The target is the plasmid partition protein from Borreliaceae.

Target sequence: MRMIEGYSFYKVSEAQEILKNKFDYKITKSHLRYKLEVFECYIRIGNIMMIPEDFLKYLTLSLVLFKKNEKYKIEIKKEIKEKMPKFRELIKKG

Starting nanobody (VHH) binder, numbered sequentially along the chain: DVQLVESGGGLVQPGGSLRLSCAASESLSRFNAMAWYRQGPGEQRELVAVIVGDDFALYADSVKGRFTISRDNAKNMVYLLMSNLRPEDTAVYYCNRFPSAPWGQGTQVTVSS

Co-folded model of the target and the binder:
């Protein structure tokens, strides 16, 4: 975990544990990496994917979105794209 | 487990409005998704709207532009404001928390002349 100006950033393994323990959402690391890539829901630092804590809510939404409606996936990706620049700036400072 | 209690349903004419409420028995995390579903006669439950955090919402195409989901975390409440109601909106409406919570009793909405 990395904290910058009150915002937390997690490695994949940390995000997996939070989803399991706090949200009762069991997901393998490989499926979590897949969802992170699909939604572009991470920042890469070297070889490490870092997930902003504020984006964990989009991963829990994956249960709602499902493969039935590509429109919802597009809307979530758009929201992440709009919010991501703030977190990229935060990580550059820390 | 959280318990969710729906209310605010009733009989309304086409074009009318209703606000549904969902009271939660414990604090709702801003990271949980909260949703409204509905189930019409002989149909499966379908997603109507979902809200994540304070301000990000998604809607089924059939209700987009007519329904608004919102939440008040201080009061542990979730709302569905329904406008321009149609007979097709007749259903039992259920609130739920993702990834899981027990289903409540729901609240009946009937749109009829």
């Amino acid at each position: 975990m990395r904290m910058i100006e009150g915002y937390s950033f997690y490695k994949v393994s940390e995000a997996q544990e939070i989803l399991k323990n706090k949200f009762d959402y069991k997901i393998t690391k490989s499926h979590l990496r897949y969802k992170l890539e699909v939604f572009e829901c991470y920042i890469r630092i070297g070889n490490i994917m870092m997930i902003p804590e504020d984006f964990l809510k989009y991963l829990t939404l994956s249960l709602v979105l499902f493969k039935k409606n590509e429109k919802y996936k597009i809307e979530i990706k758009k929201e992440i794209k709009e919010k991501m620049p703030k977190f990229r700036e935060l990580i550059k400072k820390g | 487990d959280v318990q969710l209690v729906e209310s605010g349903g009733g009989l309304v004419q086409p074009g009318g409005s209703l606000r549904l409420s969902c009271a939660a028995s414990e604090s709702l995390s801003r990271f949980n998704a909260m949703a409204w579903y509905r189930q019409g006669p002989g149909e499966q439950r379908e997603l109507v709207a979902v809200i994540v955090g304070d301000d990000f919402a998604l809607y089924a195409d059939s209700v987009k532009g007519r329904f608004t989901i919102s939440r008040d975390n201080a009061k542990n409440m979730v709302y569905l404001l329904m406008s321009n109601l149609r007979p097709e909106d007749t259903a039992v409406y259920y609130c739920n928390r993702f990834p899981s919570a027990p289903w409540g009793q729901g609240t009946q909405v009937t749109v009829s002349s």

All structures and effects below come from computational prediction, with nothing measured in a laboratory.

## Design 1: Phe98Tyr

Phe98Tyr, in the binder's CDR3, is predicted to improve binding over the starting design. Phenylalanine makes no consistent contact, whereas tyrosine packs against Leu63 and Val64 on a target helix, which plausibly explains the gain. Binder Phe31 also acquires a backbone hydrogen bond to target Thr60, although binder Lys64 loses its salt bridge with target Glu75. This design becomes the current lead.

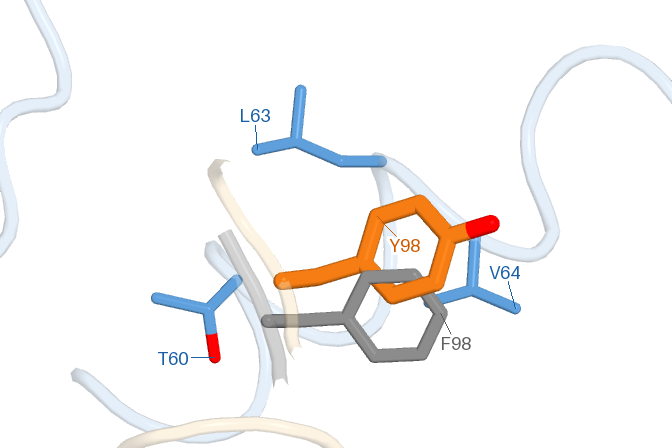
Phe98Tyr with target Thr60, Leu63 and Val64, showing the old side chain in gray, the new one in orange and target residues in blue. Each close-up shows one of several predicted models, with close polar atoms joined by dashes; some don't hold up in repeat predictions, and the text doesn't count them.

## Design 2: Phe31Ile + Ala33Leu + Leu58Met

With Phe31Ile + Ala33Leu + Leu58Met, the modelled interface deteriorates. In CDR1, Ile31 keeps none of the phenylalanine's contacts with target Phe23, Glu53, Lys57 and Thr60. Binder Leu33 reaches beyond target Leu61 to Thr60 and Leu65, and Met58 in CDR2 adds target Leu61 and Phe66. The extra packing may not offset the loss at position 31, and the lead is unchanged.

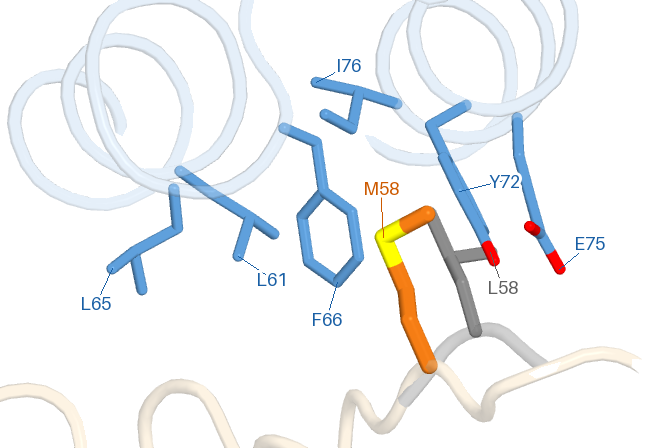
Leu58Met with target Leu61, Phe66, Tyr72, Glu75 and Ile76.

## Design 3: Phe31Tyr + Asn32Pro + Ala33Tyr

The calculation disfavors Phe31Tyr + Asn32Pro + Ala33Tyr, all in CDR1. Pro32 rests against target Phe23, and Tyr33 covers target Val64 as well as Leu61. However, Tyr31 disengages despite remaining aromatic, and binder Leu47 and Val50 lose target Val64 and Leu61, respectively. The bulky Tyr33 may simply displace its neighbors from that patch.

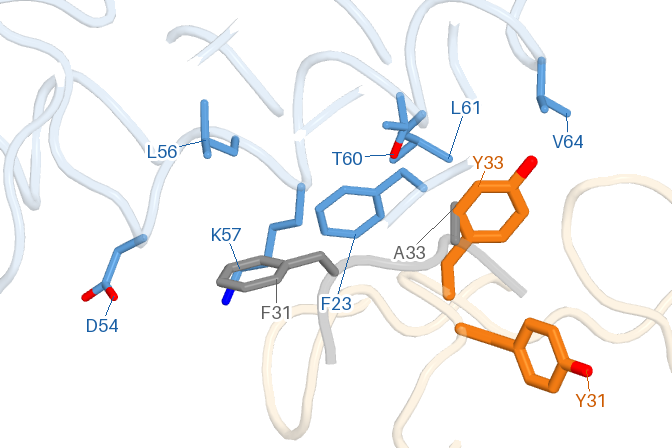
Ala33Tyr + Phe31Tyr with target Phe23, Lys57, Thr60, Leu61 and Val64.

## Design 4: Phe31Asn + Phe56Asn

Phe31Asn + Phe56Asn is predicted to impair binding severely. In the current lead, binder Phe31 lies against target Phe23, Glu53 and Lys57, while Phe56 in CDR2 covers target Tyr58, Leu61, Ile76 and Glu79. Replacing both rings with small polar amides probably removes considerable nonpolar contact, but the variant cannot be placed reliably on the target.

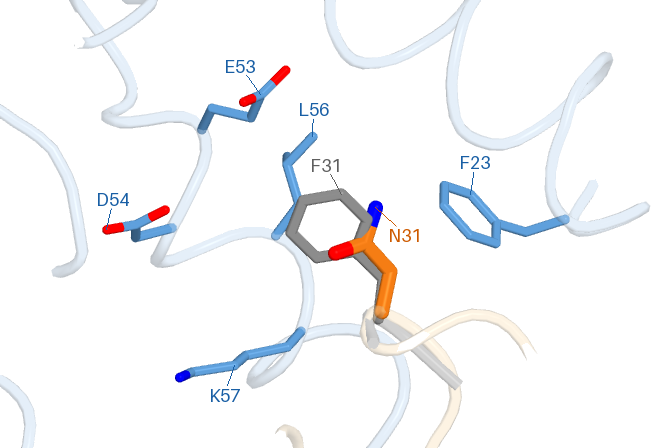
Phe31Asn overlaid on the earlier design's pose, with target Phe23, Glu53 and Lys57.

## Design 5: Gly53Trp

Gly53Trp, in CDR2, is strongly disfavored. The glycine only grazes target Lys57, and the tryptophan variant has no dependable binding geometry. A large indole may not fit here, or the loop may need backbone angles that glycine adopts more easily.

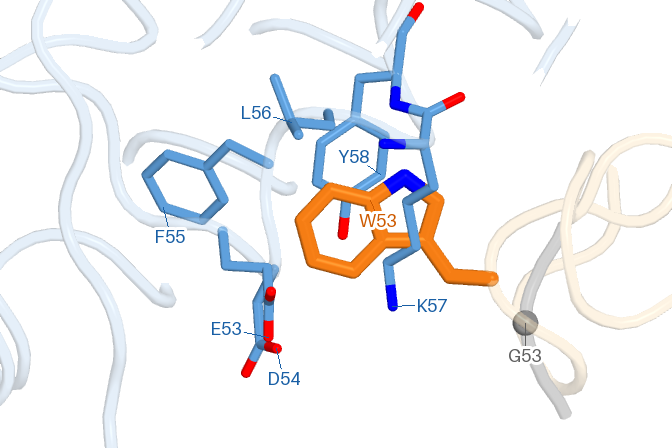
Gly53Trp overlaid on the earlier design's pose, with target residues Glu53 through Tyr58.

## Design 6: Phe31Trp + Ala35Gly + Pro99Gln

Combining Phe31Trp + Ala35Gly + Pro99Gln worsens the modelled interface. Binder Trp31 keeps the phenylalanine's packing partners and adds target Lys22, but loses the backbone hydrogen bond to target Thr60. Gly35 gives up a marginal contact with target Val64, and Gln99 in CDR3 trades target Phe23 and Tyr25 for Phe66. The salt bridge from binder Arg30 to target Glu53 also disappears, and no single mutation can be blamed.

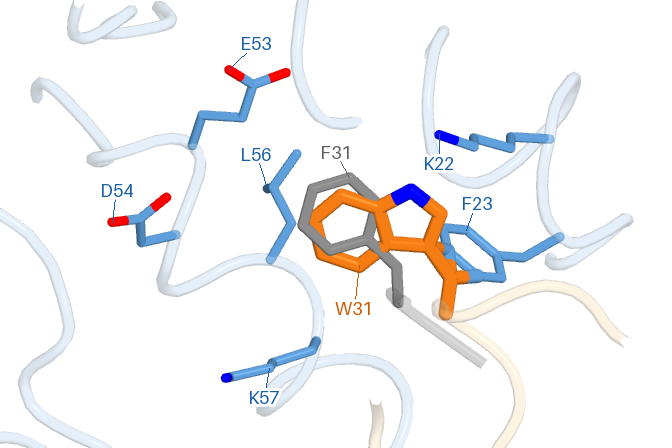
Phe31Trp with target Lys22, Phe23, Glu53 and Lys57.

## Design 7: Tyr98Ile

Tyr98Ile is predicted to impair binding. Isoleucine still meets target Val64 but no longer reaches Leu63, and binder Phe31 loses its contacts with target Lys57 and Thr60. This undoes several gains of design 1, suggesting that position 98 needs reach more than hydrophobicity alone.

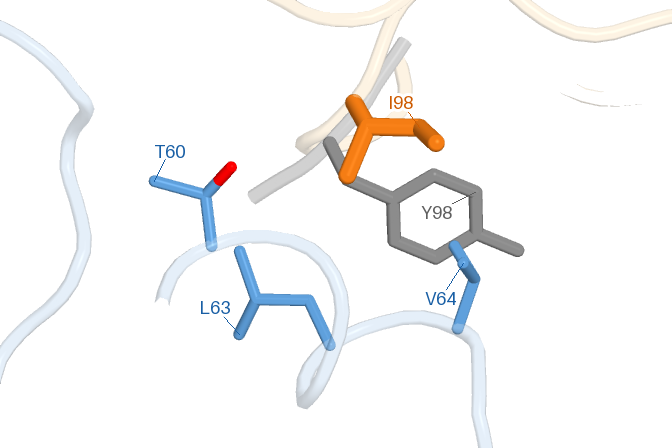
Tyr98Ile with target Thr60, Leu63 and Val64.

## Design 8: Val52Leu

On its own, Val52Leu in CDR2 is disfavored by the calculation. Both side chains contact target Lys57, Tyr58 and Leu61, so the local contacts do not explain the result. Elsewhere, binder Phe31 loses target Lys57 and Thr60, and binder Leu47 loses target Val64. In this pose, the extra carbon may nudge neighboring residues out of position.

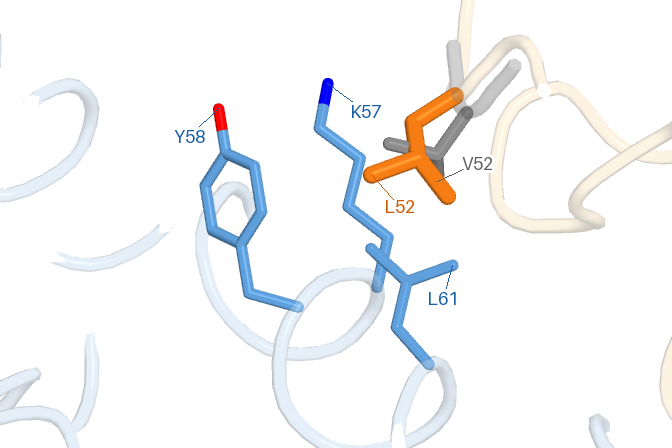
Val52Leu with target Lys57, Tyr58 and Leu61.

## Design 9: Ala33Val + Tyr98Arg

With Ala33Val + Tyr98Arg, the modelled interface improves. Binder Arg98 keeps target Leu63 and engages target Asp24 through a salt bridge and a hydrogen bond to its backbone, a combination that suits a long chain with a charged tip. Binder Val33 contacts target Thr60, Leu63 and Val64, where alanine met only Leu61.

The pose shifts, so that binder Phe31 leaves target Phe23 and Glu53 while binder Asn32 takes up target Phe23 and Lys57. The two mutations share the credit, and this design becomes the current lead.

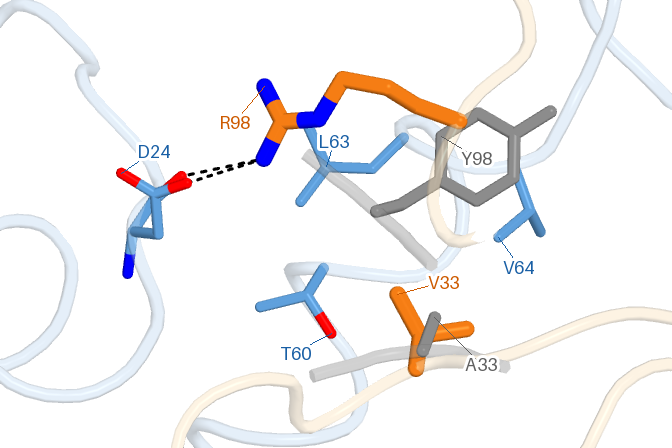
Tyr98Arg + Ala33Val with target Asp24, Thr60, Leu63 and Val64, the old binder overlaid on the new pose.

## Design 10: Ala35Asp + Val50Ile + Arg97Asn

Ala35Asp + Val50Ile + Arg97Asn is predicted to impair binding greatly. In the current lead, binder Ala35 and Val50 both pack against target Val64, and binder Arg97 forms a salt bridge with target Asp24. The variant yields no trustworthy pose. Likely liabilities include a charge beside a nonpolar residue and the removal of the salt bridge.

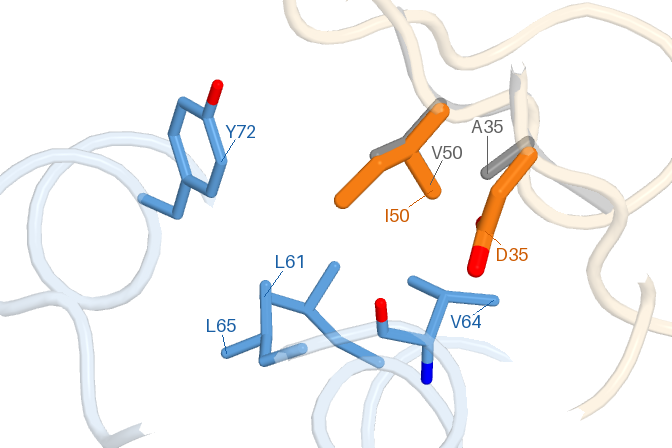
Val50Ile + Ala35Asp overlaid on the earlier design's pose, with target Leu61, Val64, Leu65 and Tyr72.

## Design 11: Val33Ile + Phe56Asp + Arg98Leu

Under Val33Ile + Phe56Asp + Arg98Leu, the modelled interface deteriorates sharply. The binder shifts, bringing Ile33 against target Phe23, Thr60 and Leu61. Leu98 touches target Leu65 but cannot reproduce arginine's polar bonds to target Asp24. Asp56 pairs with target Lys83, yet loses target Ile76 and Glu79 and approaches the negative charge of target Asp54. Weakening two separate anchors at once may explain the size of the decline.

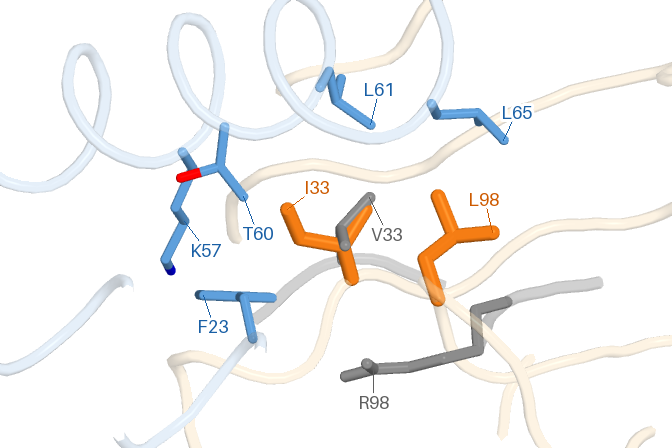
Val33Ile + Arg98Leu with target Phe23, Thr60, Leu61 and Leu65, the old binder overlaid on the new pose.

## Design 12: Gly53Ala + Tyr59Glu + Pro99Ala

Gly53Ala + Tyr59Glu + Pro99Ala is disfavored relative to the current lead. Binder Ala53, like glycine, only brushes target Lys57. Ala99, which has the backbone NH that proline lacks, gains a main-chain hydrogen bond with target Leu63 and adds Leu65 to its target partners Val64 and Phe66. In CDR2, however, Glu59 loses the backbone hydrogen bond to target Tyr72, and Leu58 loses target Leu61. The CDR2 changes may outweigh the CDR3 gains.

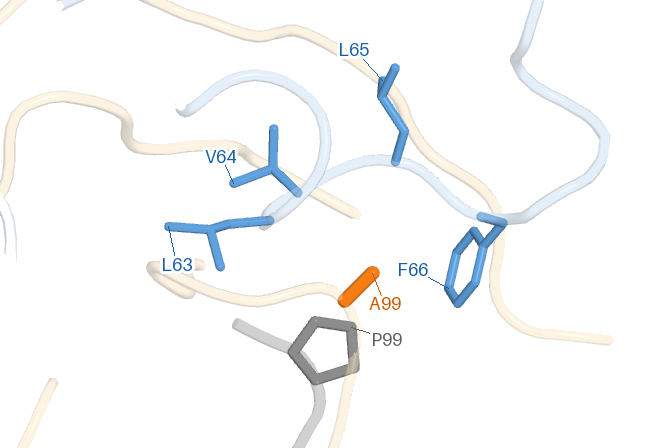
Pro99Ala with target Leu63, Val64, Leu65 and Phe66.

## Design 13: Asn32Pro + Asp54Glu + Pro99Arg

Asn32Pro + Asp54Glu + Pro99Arg is favored by the calculation and becomes the current lead. Binder Arg99 makes the same main-chain bond and packing contacts as Ala99, and also donates hydrogen bonds to the backbone of target Ser62 and Leu65. The target helix ends here, where exposed carbonyls would suit arginine.

Binder Pro32 keeps target Phe23 and Lys57 without asparagine's hydrogen bonds, and binder position 54 has no consistent contact before or after. Arg99 is the likeliest contributor, although it is not tested alone.

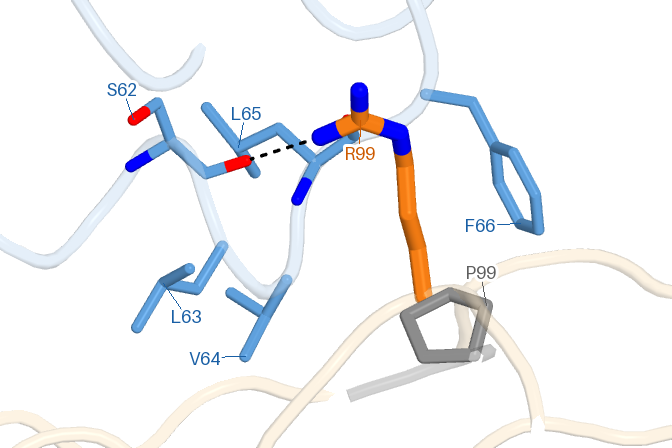
Pro99Arg with target residues Ser62 through Phe66.

## Design 14: Arg30Asp + Phe56Arg

Arg30Asp + Phe56Arg is predicted to impair binding. Binder position 30 remains at the fringe, near target Lys22 and Phe23. Arg56 forms salt bridges with target Glu75 and Glu79 but gives up phenylalanine's packing against target Ile76. Charged groups must shed water to pair, so these bridges may be worth less than the nonpolar contact they replace.

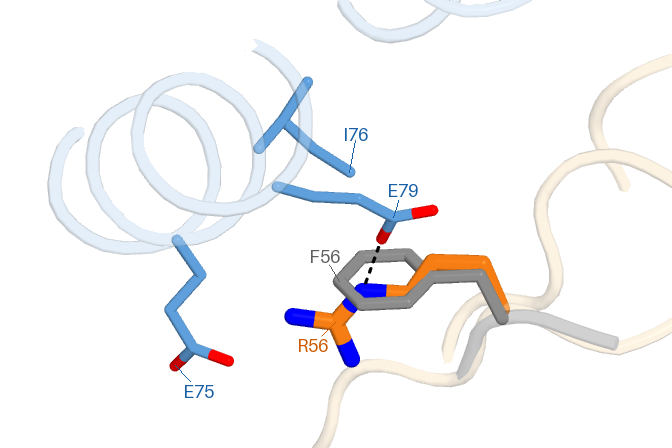
Phe56Arg with target Glu75, Ile76 and Glu79.

## Design 15: Ala35Ser + Phe56Trp + Tyr59Glu

With Ala35Ser + Phe56Trp + Tyr59Glu, the modelled interface deteriorates markedly. Binder Ser35 retains target Val64, but the larger ring of Trp56 leaves target Ile76 and Glu79 for Lys57 and Tyr58. Glu59 again lacks the backbone hydrogen bond to target Tyr72, and binder Val50 also loses that residue. Together these changes appear to loosen CDR2 from the target helix bearing Tyr72 and Ile76.

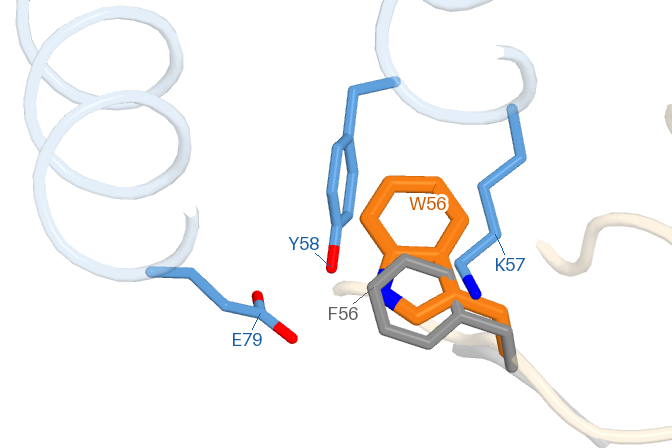
Phe56Trp with target Lys57, Tyr58 and Glu79, the old binder overlaid on the new pose.

## Design 16: Arg30Tyr + Phe56Leu + Leu58Arg

Arg30Tyr + Phe56Leu + Leu58Arg is heavily disfavored. Binder Tyr30 only skims target Lys22, while Leu56 moves to target Lys57 and Tyr58. Arg58 packs against target Leu61 and Tyr72 and pairs with target Glu75 and Glu79. Neither binder position 56 nor 58 now covers target Ile76, and added salt bridges again seem a poor substitute.

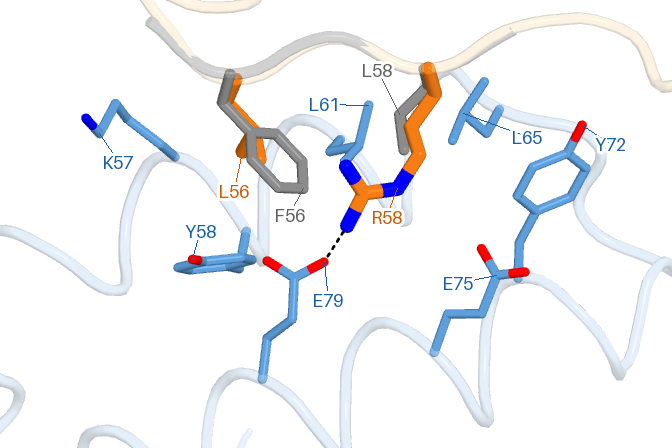
Leu58Arg + Phe56Leu with target Lys57, Tyr58, Leu61, Tyr72, Glu75 and Glu79, the old binder overlaid on the new pose.

## Design 17: Arg30Ser + Met34Leu + Val52Leu

Arg30Ser + Met34Leu + Val52Leu is predicted to improve binding and becomes the current lead. Binder Ser30 stays peripheral, and position 34 makes no consistent contact with either side chain. Leu52 keeps target Tyr58 and exchanges Lys57 for Ile76, while binder Pro32 and Val33 gain target Thr60.

Val52Leu is disfavored in design 8, so the intervening shift in pose may be what lets leucine reach Ile76. Indirect effects of the other two mutations remain possible.

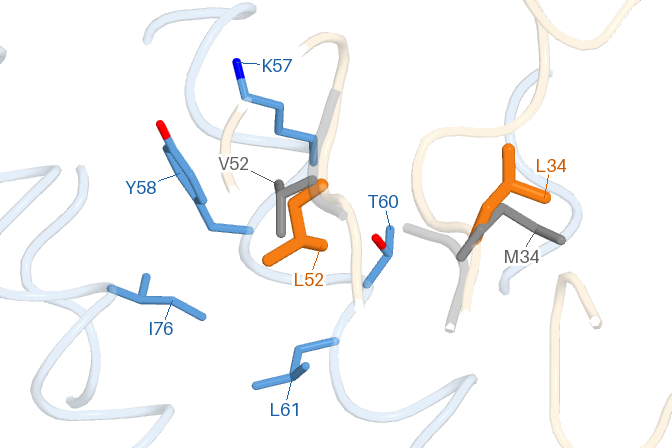
Val52Leu + Met34Leu with target Lys57, Tyr58, Thr60, Leu61 and Ile76.

## What the target wants from a binder

Design 17 is the best overall, with a confidently modelled interface that is strongly favored over the start. It carries Arg30Ser + Asn32Pro + Ala33Val + Met34Leu + Val52Leu + Asp54Glu + Phe98Arg + Pro99Arg.

Final sequence: DVQLVESGGGLVQPGGSLRLSCAASESLSSFPVLAWYRQGPGEQRELVAVILGEDFALYADSVKGRFTISRDNAKNMVYLLMSNLRPEDTAVYYCNRRRSAPWGQGTQVTVSS

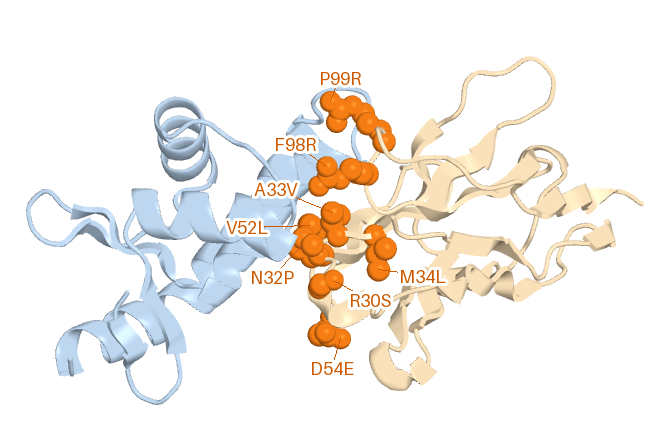
The final complex, with the target in pale blue, the binder in pale orange and side chains that differ from the start as orange spheres.

The predictions favor a nonpolar center built from compact side chains. Binder Pro32, Val33, Ala35 and Val50 cover target Phe23 and the helix from Lys57 to Val64, while framework Tyr37, Arg45 and Trp103 meet target Phe66. Binder Leu52, Phe56 and Leu58 form a hydrophobic cluster around target Ile76.

Around this center, the predictions favor specific polar contacts. Arginine at binder position 98 pairs with target Asp24, and arginine at 99 bonds to the target backbone at Ser62, Leu63 and Leu65. Binder Tyr59 and Ala60 make backbone hydrogen bonds to target Tyr72, and binder Asp61 and Lys64 pair with target Lys71 and Glu75.

Binder changes to avoid, by these calculations, are tryptophan at 53, isoleucine or leucine at 98, and trading packing on target Ile76 for salt bridges. Every design that replaces Phe56 or Ala35, or puts glutamate at 59, is also disfavored, although each carries other mutations. Preferences at binder positions 32 and 52 appear to depend on the pose and the accompanying mutations.